How does a small protein hold on to a surface that is both oily and charged? That is the problem posed by this site on NusB, a transcription termination protein from Pseudomonadota. Its helices display alanines, valines and aromatic rings among arginines and acidic residues, so a binder must cover nonpolar surface without stranding charges away from water.

The target sequence is: MVREQRPIDAKVDGALAAGWPLARIEAVLRAIFRAGAYELMYRKDVPARVVITEYVDVAHGFYGGDEPGLVNAVLDAVAHEVRPAEFQGRDGTAEGAGRGRGRG

The starting design, a 93-residue minibinder, is: NNYPKKSAKEILKMAEEIMEENVEKYAKEYKKFVKEKGLSPYDEEAIVVYRKFSSFVLKALLAFMAIYGVDVSDEELINFLEKVARRMKEAVQ

Structure prediction before any mutation:
Amino acid sequence: MVREQRPIDAKVDGALAAGWPLARIEAVLRAIFRAGAYELMYRKDVPARVVITEYVDVAHGFYGGDEPGLVNAVLDAVAHEVRPAEFQGRDGTAEGAGRGRGRG
Amino acid sequence: NNYPKKSAKEILKMAEEIMEENVEKYAKEYKKFVKEKGLSPYDEEAIVVYRKFSSFVLKALLAFMAIYGVDVSDEELINFLEKVARRMKEAVQ
């Protein structure tokens, strides 16, 4: 049992160290975008910020580069489009962007 | 290098097993958390804890996709997310 797990773990570690094949990296990132976008569109019971934060965190589990930031930017844009009411903060005036809410 | 080949159906089943092995633990932790804090299900803090389960299971599916080099279709992914949401809802009731 442990021996079977160790070979699999070693392959995952090797792939991470050498970099994932592009197709695998793109497939995971694509799934993150699709799942996040789906939830922003259809899970209105969850605040958009919560969805976005969770999917960025998921991305951090797979990527050490710019990908989590890209997930944040893309899902934020989707959220603004499909849930404008949550961002009518017009507060847009104090726009979280300017208030140390940070874009993040 | 040769990992055993797996289909999308097989990795979805593996992720489903992870879901079933863990749902009751996550549901119990959620219920304890909201009770101890006096929260409603609509409080953001409660929502965040509730959603840790789906996040955990999704990470498992993504890891299987990466390990075995297998993609799942949009329909399969969405159906899986809906199943996870339904199971957690049942477990917390």
């Amino acid at each position: 049992m442990v021996r079977e797990q160790r070979p699999i773990d070693a392959k995952v570690d090797g792939a991470l160290a050498a970099g994932w094949p592009l197709a695998r990296i793109e497939a995971v990132l694509r799934a993150i975008f699709r799942a996040g976008a789906y939830e922003l569109m259809y899970r209105k019971d969850v605040p958009a910020r919560v969805v976005i934060t969770e999917y960025v965190d998921v991305a951090h589990g797979f990527y050490g580069g710019d990908e989590p930031g890209l997930v944040n930017a893309v899902l934020d844009a989707v959220a603004h489009e499909v849930r404008p009411a949550e961002f009518q903060g017009r507060d847009g005036t104090a726009e979280g962007a300017g208030r140390g809410r940070g874009r993040g | 290098n040769n990992y055993p080949k797996k289909s999308a159906k097989e990795i979805l089943k593996m992720a489903e097993e992870i879901m079933e092995e863990n749902v009751e633990k996550y549901a119990k932790e959620y219920k304890k958390f909201v009770k101890e804090k006096g929260l409603s299900p609509y409080d953001e803090e409660a929502i965040v804890v509730y959603r840790k389960f789906s996040s955990f299971v999704l990470k498992a599916l993504l890891a299987f996709m990466a390990i075995y080099g297998v993609d799942v279709s949009d329909e399969e992914l969405i159906n899986f997310l809906e199943k996870v949401a339904r199971r957690m809802k049942e477990a917390v009731q």

All structures and binding changes here are computed by a model that assesses predicted interfaces; none is measured. Each step is made on the current lead and compared with it.

## Step 1: Polar residues in helix 2

What happens if the binder takes N to I at position 1, S to E at 55, L to R at 58 and L to N at 62? Predicted affinity decreases sharply, and the starting design stays.

In that design, binder L58 rests on target Y55, and binder L62 nestles among target V28, I32 and F62. Polar replacements probably suit this oily patch poorly, and the new E55 may repel target E54. The variant has no reliable predicted placement, so these remain inferences.

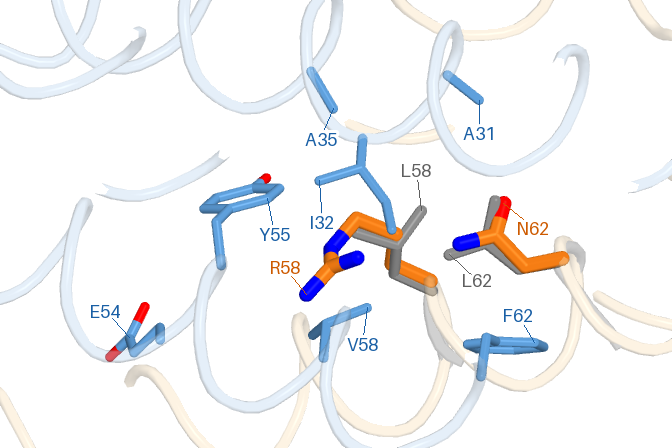
L to N at position 62 and L to R at 58 near target I32, Y55 and F62, with old side chains gray, new ones orange and target residues blue. Each close-up shows one of several predicted models, with close polar atoms joined by dashes; the discussion ignores those that don't recur across predictions.

## Step 2: Helix 2 and the loop

How about E to P at position 44, V to L at 48, K to F at 59 and D to H at 71? The result is a large decrease in predicted affinity, and the set is dropped.

Binder E44 and V48 normally touch target V50, while binder K59 and D71 pair with target D57 and R30, respectively. Lost charges or a helix-disturbing proline could be responsible, but the new contacts are uncertain.

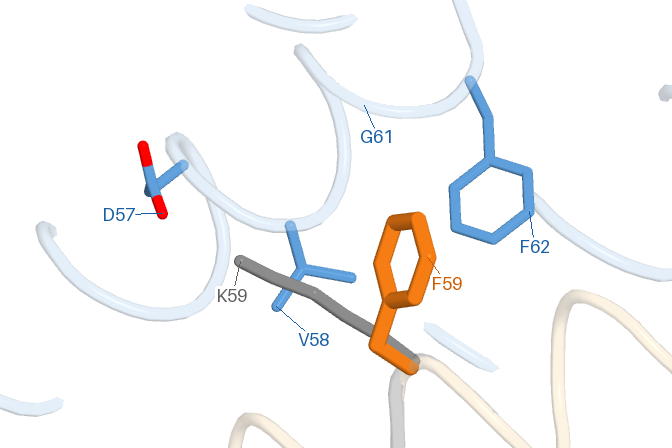
K to F at position 59, beside target D57, V58 and F62.

## Step 3: A longer acid

Does one methylene group matter, as in D to E at position 71? It does: predicted affinity increases, and E71 joins the current lead.

In the binder's loop, aspartate touches target A27 and forms a salt bridge with target R30. Glutamate does the same and also reaches target R34. The extra length plausibly positions the negative charge better among these arginines.

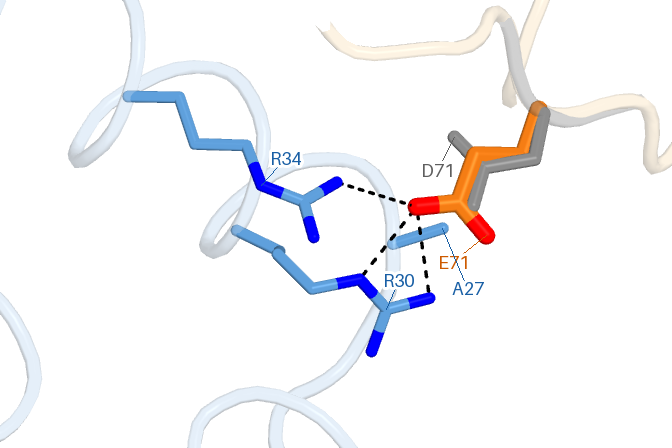
D to E at position 71, with target A27, R30 and R34.

## Step 4: Methionine in helix 3

What does E to M at position 75 do? Predicted affinity stays about the same, and E75 is retained.

The glutamate lies against target V2, whereas methionine finds no lasting partner. Binder D74 also loses touch with target Q5. These contacts near the target's N terminus seem to contribute little.

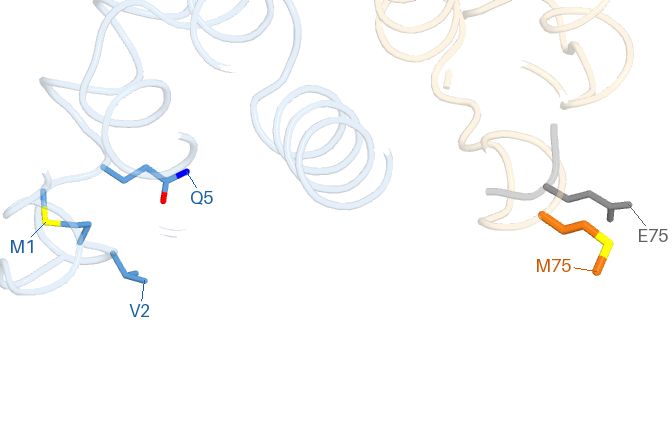
E to M at position 75, near target M1, V2 and Q5.

## Step 5: Shape and charge

Suppose we combine E to D at position 44, L to F at 58, M to L at 65 and E to K at 82: which way does it go? Predicted affinity decreases steeply, so none is kept.

In the current lead, binder L58 meets target Y55, binder M65 covers target A27 and A31, and binder E82 hydrogen-bonds to target Y38. A rigid ring might crowd the tyrosine at target position 55, and lysine cannot accept a hydrogen bond as glutamate can. Without a dependable model of the complex, the cause stays open.

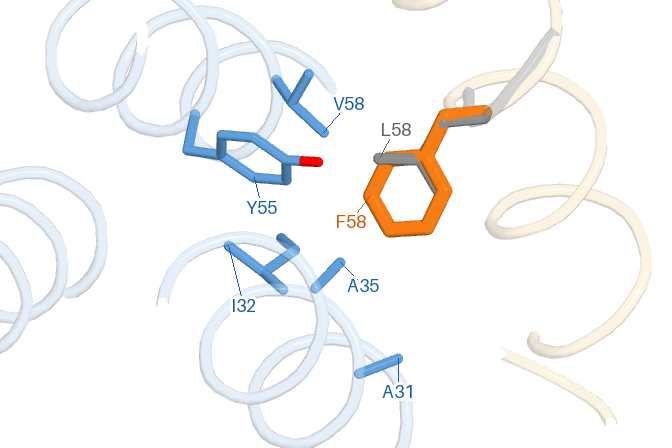
L to F at position 58, among target I32, A35, Y55 and V58.

## Step 6: Helices 2 and 3 together

What follows from E to P at position 44, V to D at 48 and E to I at 82? A large decrease in predicted affinity follows, leaving the current lead in place.

The variant cannot be placed with confidence. In the existing arrangement, binder D48 would press a charge against nonpolar target V50, and binder I82 could not hydrogen-bond to target Y38. Either might be costly, as might proline in helix 2.

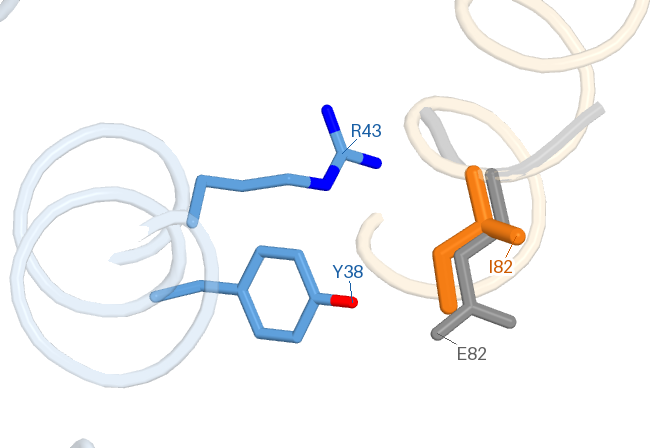
E to I at position 82, beside target Y38 and R43.

## Step 7: Isoleucines and a serine

How does the binder respond to L to I at position 62, M to I at 65 and E to S at 71? Its predicted affinity decreases greatly, and the substitutions are discarded.

Binder I62 still meets target V28, I32 and F62, but binder I65 keeps target A27 while losing A31. Serine gives up the loop's salt bridges to target R30 and R34, and binder E82 no longer leans on target Y38. Thinner packing and the missing charge may both contribute.

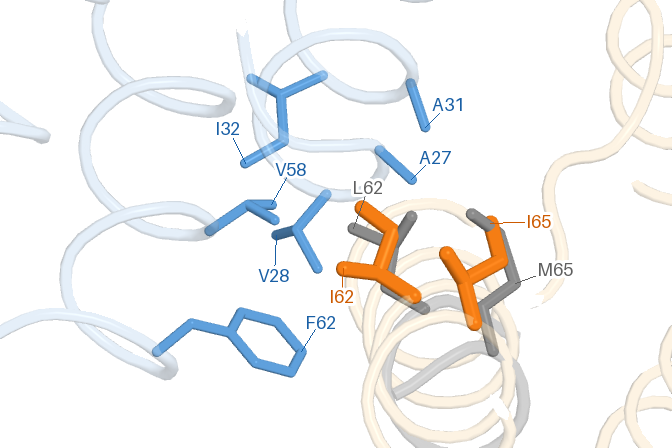
L to I at position 62 and M to I at 65, facing target A27, V28, A31, I32 and F62.

## Step 8: Redistributing charge

Where do E to K at position 44, K to M at 59 and E to V at 71 take us? To a much lower predicted affinity, so the current lead holds.

Binder K44 still touches target V50. Binder M59 loses the salt bridge to target D57 while keeping target V58 and adding F62. Binder V71 only grazes target A27 and cannot pair with the arginines. Loss of the loop's acid is shared with step 7, making it a suspect, though neither step isolates it.

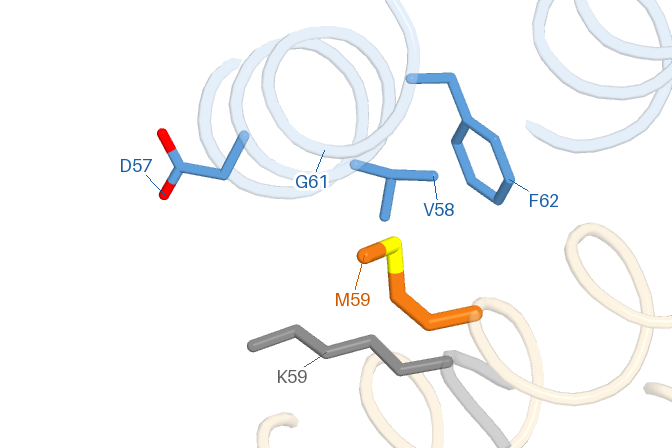
K to M at position 59, with target D57, V58 and F62.

## Step 9: Side chains and backbone

What should we expect of E to D at position 44, K to L at 59, L to I at 62 and L to P at 81? Predicted affinity decreases heavily, and the variant is set aside.

Binder L81 sits within helix 3, against target A35. Proline lacks the backbone NH that a helix uses for hydrogen bonding, so it may distort this segment. No trustworthy bound structure emerges, and the helix 2 substitutions could share the blame.

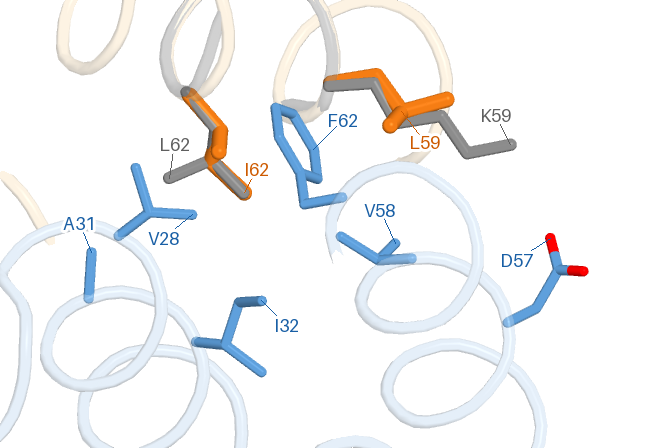
L to I at position 62 and K to L at 59, near target V28, I32, D57 and F62.

## Step 10: Aliphatic replacements

How do A to V at position 63, I to L at 78 and E to L at 82 fare? They bring a large decrease in predicted affinity and are not carried forward.

Before the change, binder A63 touches target F62, binder I78 touches target I8 and Y38, and binder E82 hydrogen-bonds to that same tyrosine. The new geometry is unresolved, but altering the surroundings of target Y38 is one plausible cause.

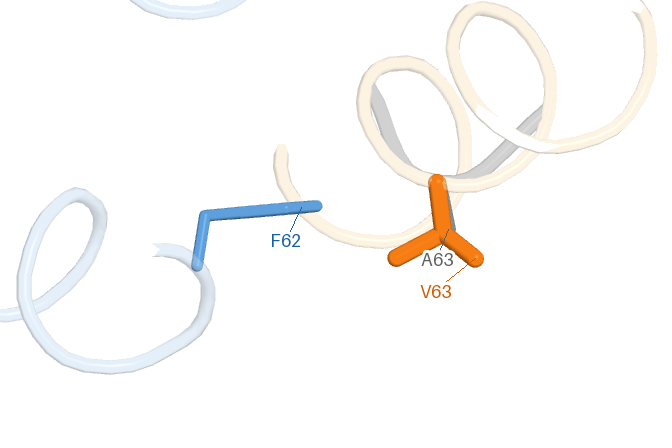
A to V at position 63, next to target F62.

## Step 11: Moving positive charges

What comes of K to S at position 59, A to K at 63 and A to R at 85? Predicted affinity increases, and all three enter the current lead.

Binder S59 gives up the salt bridge to target D57 and only brushes target V58 and F62. Binder K63 lies against target F62, as alanine did. Binder R85 makes fuller contact with target R43 despite their like charges, while binder R51 is no longer close to that arginine. No single substitution can take the credit, but the pairing with target D57 appears dispensable here.

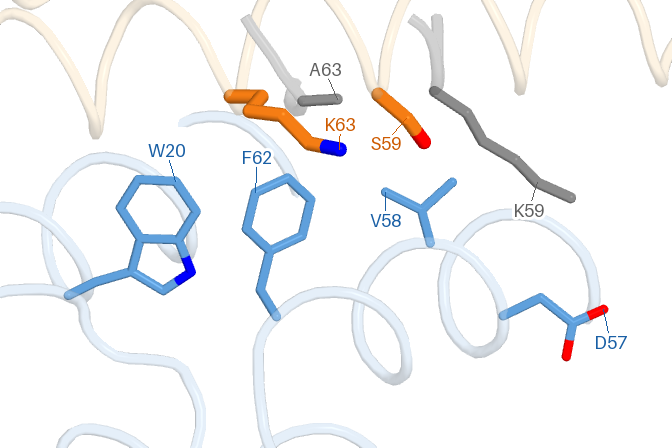
K to S at position 59 and A to K at 63, with target W20, D57, V58 and F62.

## Step 12: One base for another

Does the interface distinguish between bases, given R to K at position 51? Hardly: predicted affinity is essentially unchanged, and R51 stays.

Arginine in helix 2 bridges to target E39 and E54. Lysine keeps the E39 bridge and the packing against target V46 and E54. A new hydrogen bond from binder S55 to target E54 may compensate for the missing ion pair. Binder E71 also loses its bridge to target R34, with no evident net cost.

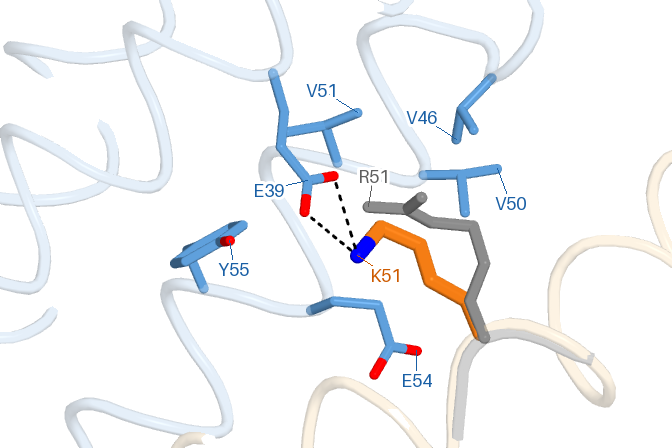
R to K at position 51, among target E39, V46 and E54.

## Step 13: An amide and smaller side chains

What is the effect of E to Q at position 44, L to A at 77 and I to V at 78? Predicted affinity decreases sharply, and the current lead is unchanged.

Binder E44, which by now pairs with target R49, loses that salt bridge on becoming glutamine. Binder V78 still reaches target Y38, but A77 loses leucine's hold on target A31 and A35. Such small target residues probably need a sizeable partner to fill the space above them.

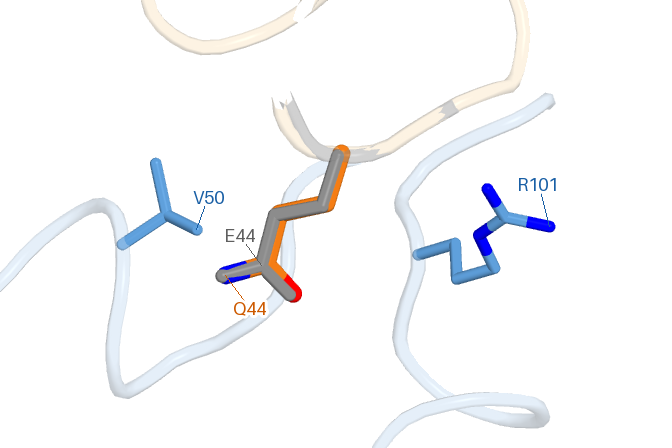
E to Q at position 44, near target V50 and R101.

## Step 14: Glycine in the loop

And V to G at position 70, on its own? The decrease in predicted affinity is large, so valine remains.

Binder V70 has no persistent contact with the target, and the glycine variant has no clear binding position, so contacts do not explain this. Glycine may loosen the loop that presents binder E71, or remove packing within the binder.

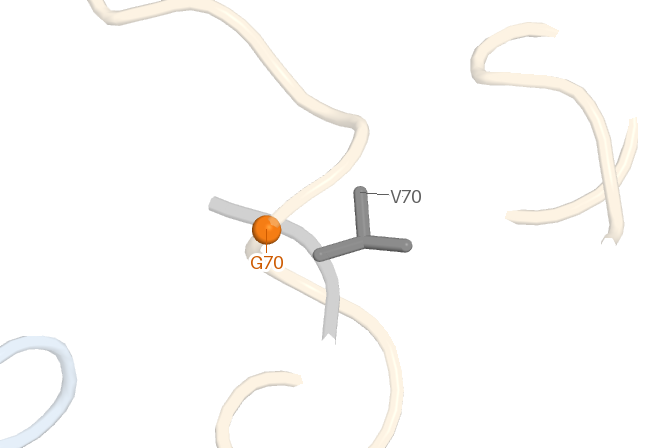
V to G at position 70 of the binder.

## Step 15: Four helical positions

What if we make E to F at position 44, R to N at 51, L to I at 81 and E to G at 82? Predicted affinity decreases by a wide margin, and nothing is kept.

Asparagine cannot reproduce binder R51's salt bridges to target E39 and E54. Glycine has no side chain to offer target Y38 and tends to destabilize helices. Both are reasonable suspects, although the modelled complex is too uncertain to confirm either.

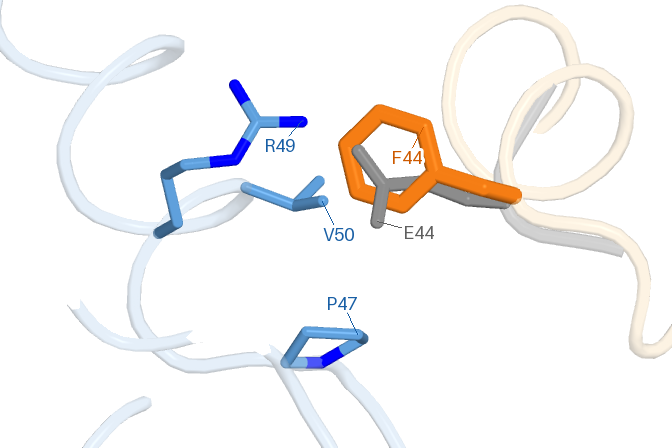
E to F at position 44, beside target P47, R49 and V50.

## Step 16: Helices 1 and 2

What do E to D at position 24, F to L at 53, V to S at 57 and F to Y at 64 do together? They increase predicted affinity, and this variant becomes the current lead.

None of these binder residues touches the target consistently, before or after, and binder E71 even loses its bridge to target R34. The contacts offer no explanation; a change in how the binder's own helices settle is one possibility.

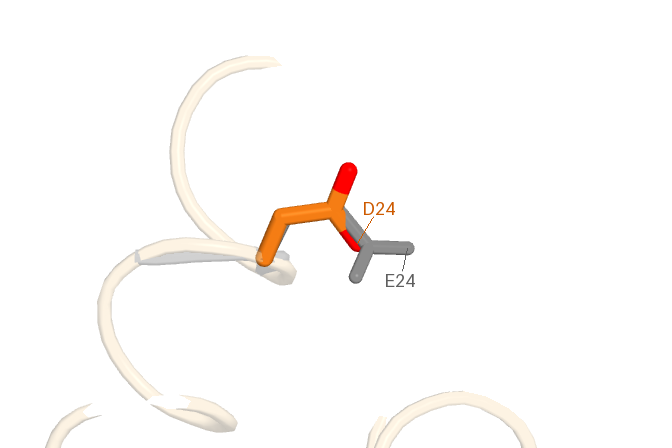
E to D at position 24 of the binder.

## Step 17: Position 44 alone

How does E to F at position 44 behave without its companions from step 15? Predicted affinity holds roughly level, and E44 stays.

Phenylalanine keeps the contact with target V50 but forfeits the salt bridge to target R49, while binder E71 regains target R34. This tolerance suggests that the other substitutions drive the decrease in step 15, although the current lead has changed since then.

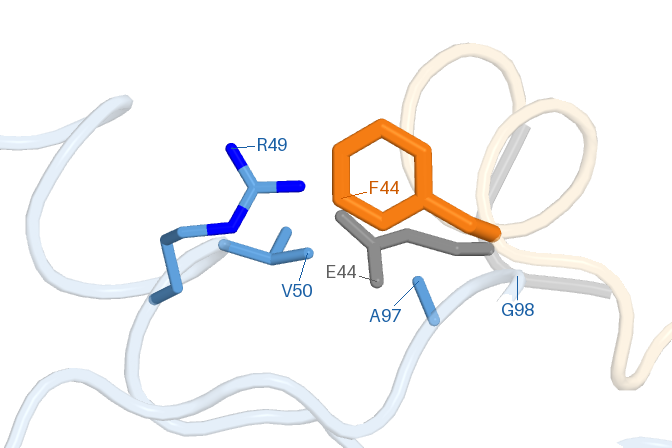
E to F at position 44, with target R49, V50, A97 and G98.

## Step 18: A ring, leucines and an arginine

What about E to Y at position 44, I to L at 47, E to R at 71 and I to L at 78? Predicted affinity decreases, and the set is left behind.

Binder Y44 and L78 keep their contacts with target V50 and Y38, respectively, and binder L47 touches target V50 as well as P47. Packing also appears elsewhere, including binder L81 against target E39. Yet the salt bridges to target R49 and R30 vanish, and binder L77 loses target A35. The added packing apparently cannot offset these losses and a positive charge near the target's arginines.

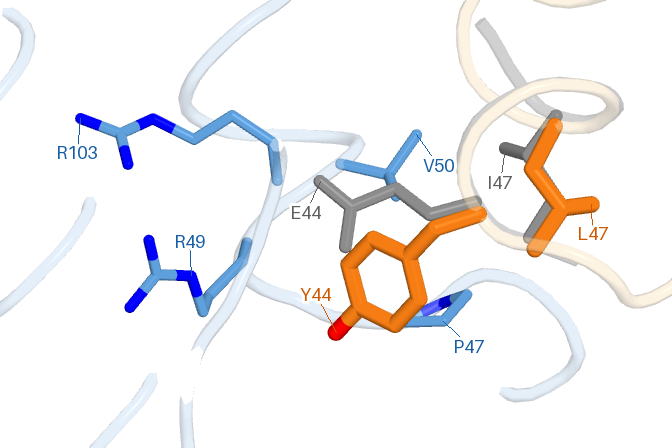
E to Y at position 44 and I to L at 47, near target P47, R49 and V50.

## Step 19: Methionine and aromatic rings

How does the site receive R to M at position 51, L to Y at 62 and E to F at 71? Predicted affinity decreases greatly, and the current lead stands.

The substitutions remove the charges that pair with target E39, E54 and R30, and put a bulky ring where leucine fits among target V28, I32 and F62. Any of these could matter, and no convincing bound arrangement is predicted.

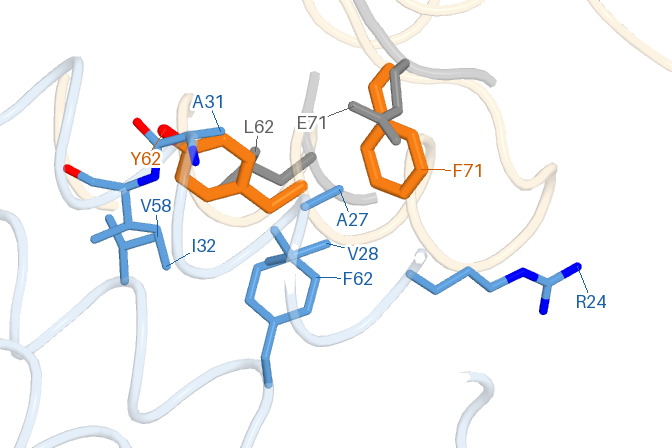
L to Y at position 62 and E to F at 71, with target A27, V28, I32 and F62.

## What the target asks of a binder

The best design overall comes from step 16, with a predicted affinity far above that of the start. It carries D24, L53, S57, S59, K63, Y64, E71 and R85.

Its sequence is: NNYPKKSAKEILKMAEEIMEENVDKYAKEYKKFVKEKGLSPYDEEAIVVYRKLSSFSLSALLKYMAIYGVEVSDEELINFLEKVRRRMKEAVQ

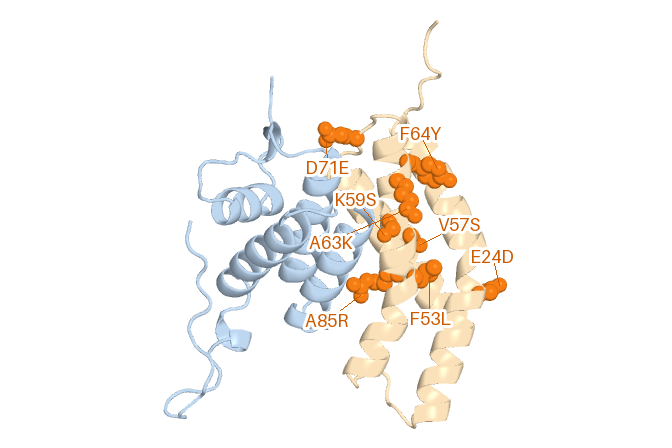
The whole final complex, with the target pale blue, the binder pale orange and side chains that differ from the start as orange spheres.

So what do the predictions favor? First comes a well-fitted nonpolar center. On helix 2, binder L58 meets target Y55, L62 meets target V28, I32 and F62, and M65 covers target A27 and A31. On helix 3, binder L77 and L81 cover the patch at target A31 and A35, and I78 meets target Y38. Binder I47 and V48 extend the packing to target P47 and V50.

Around that center, the predictions favor complementary charges. Binder position 51 suits arginine or lysine facing target E39 and E54, and position 71 suits glutamate over aspartate beside target R30. Binder D74 pairs with target R34, while binder E82 hydrogen-bonds to target Y38 and pairs with target R43. In the final complex, binder R85 also bridges to target E39 and D45. Binder positions 44 and 75 each tolerate a nonpolar replacement.

The predictions disfavor glycine at binder position 70. With less certainty, because these substitutions come in groups, they also disfavor prolines in the helices, polar, undersized or reshaped side chains in the nonpolar center, and loss of the base at binder position 51 or the acids at 71 and 82.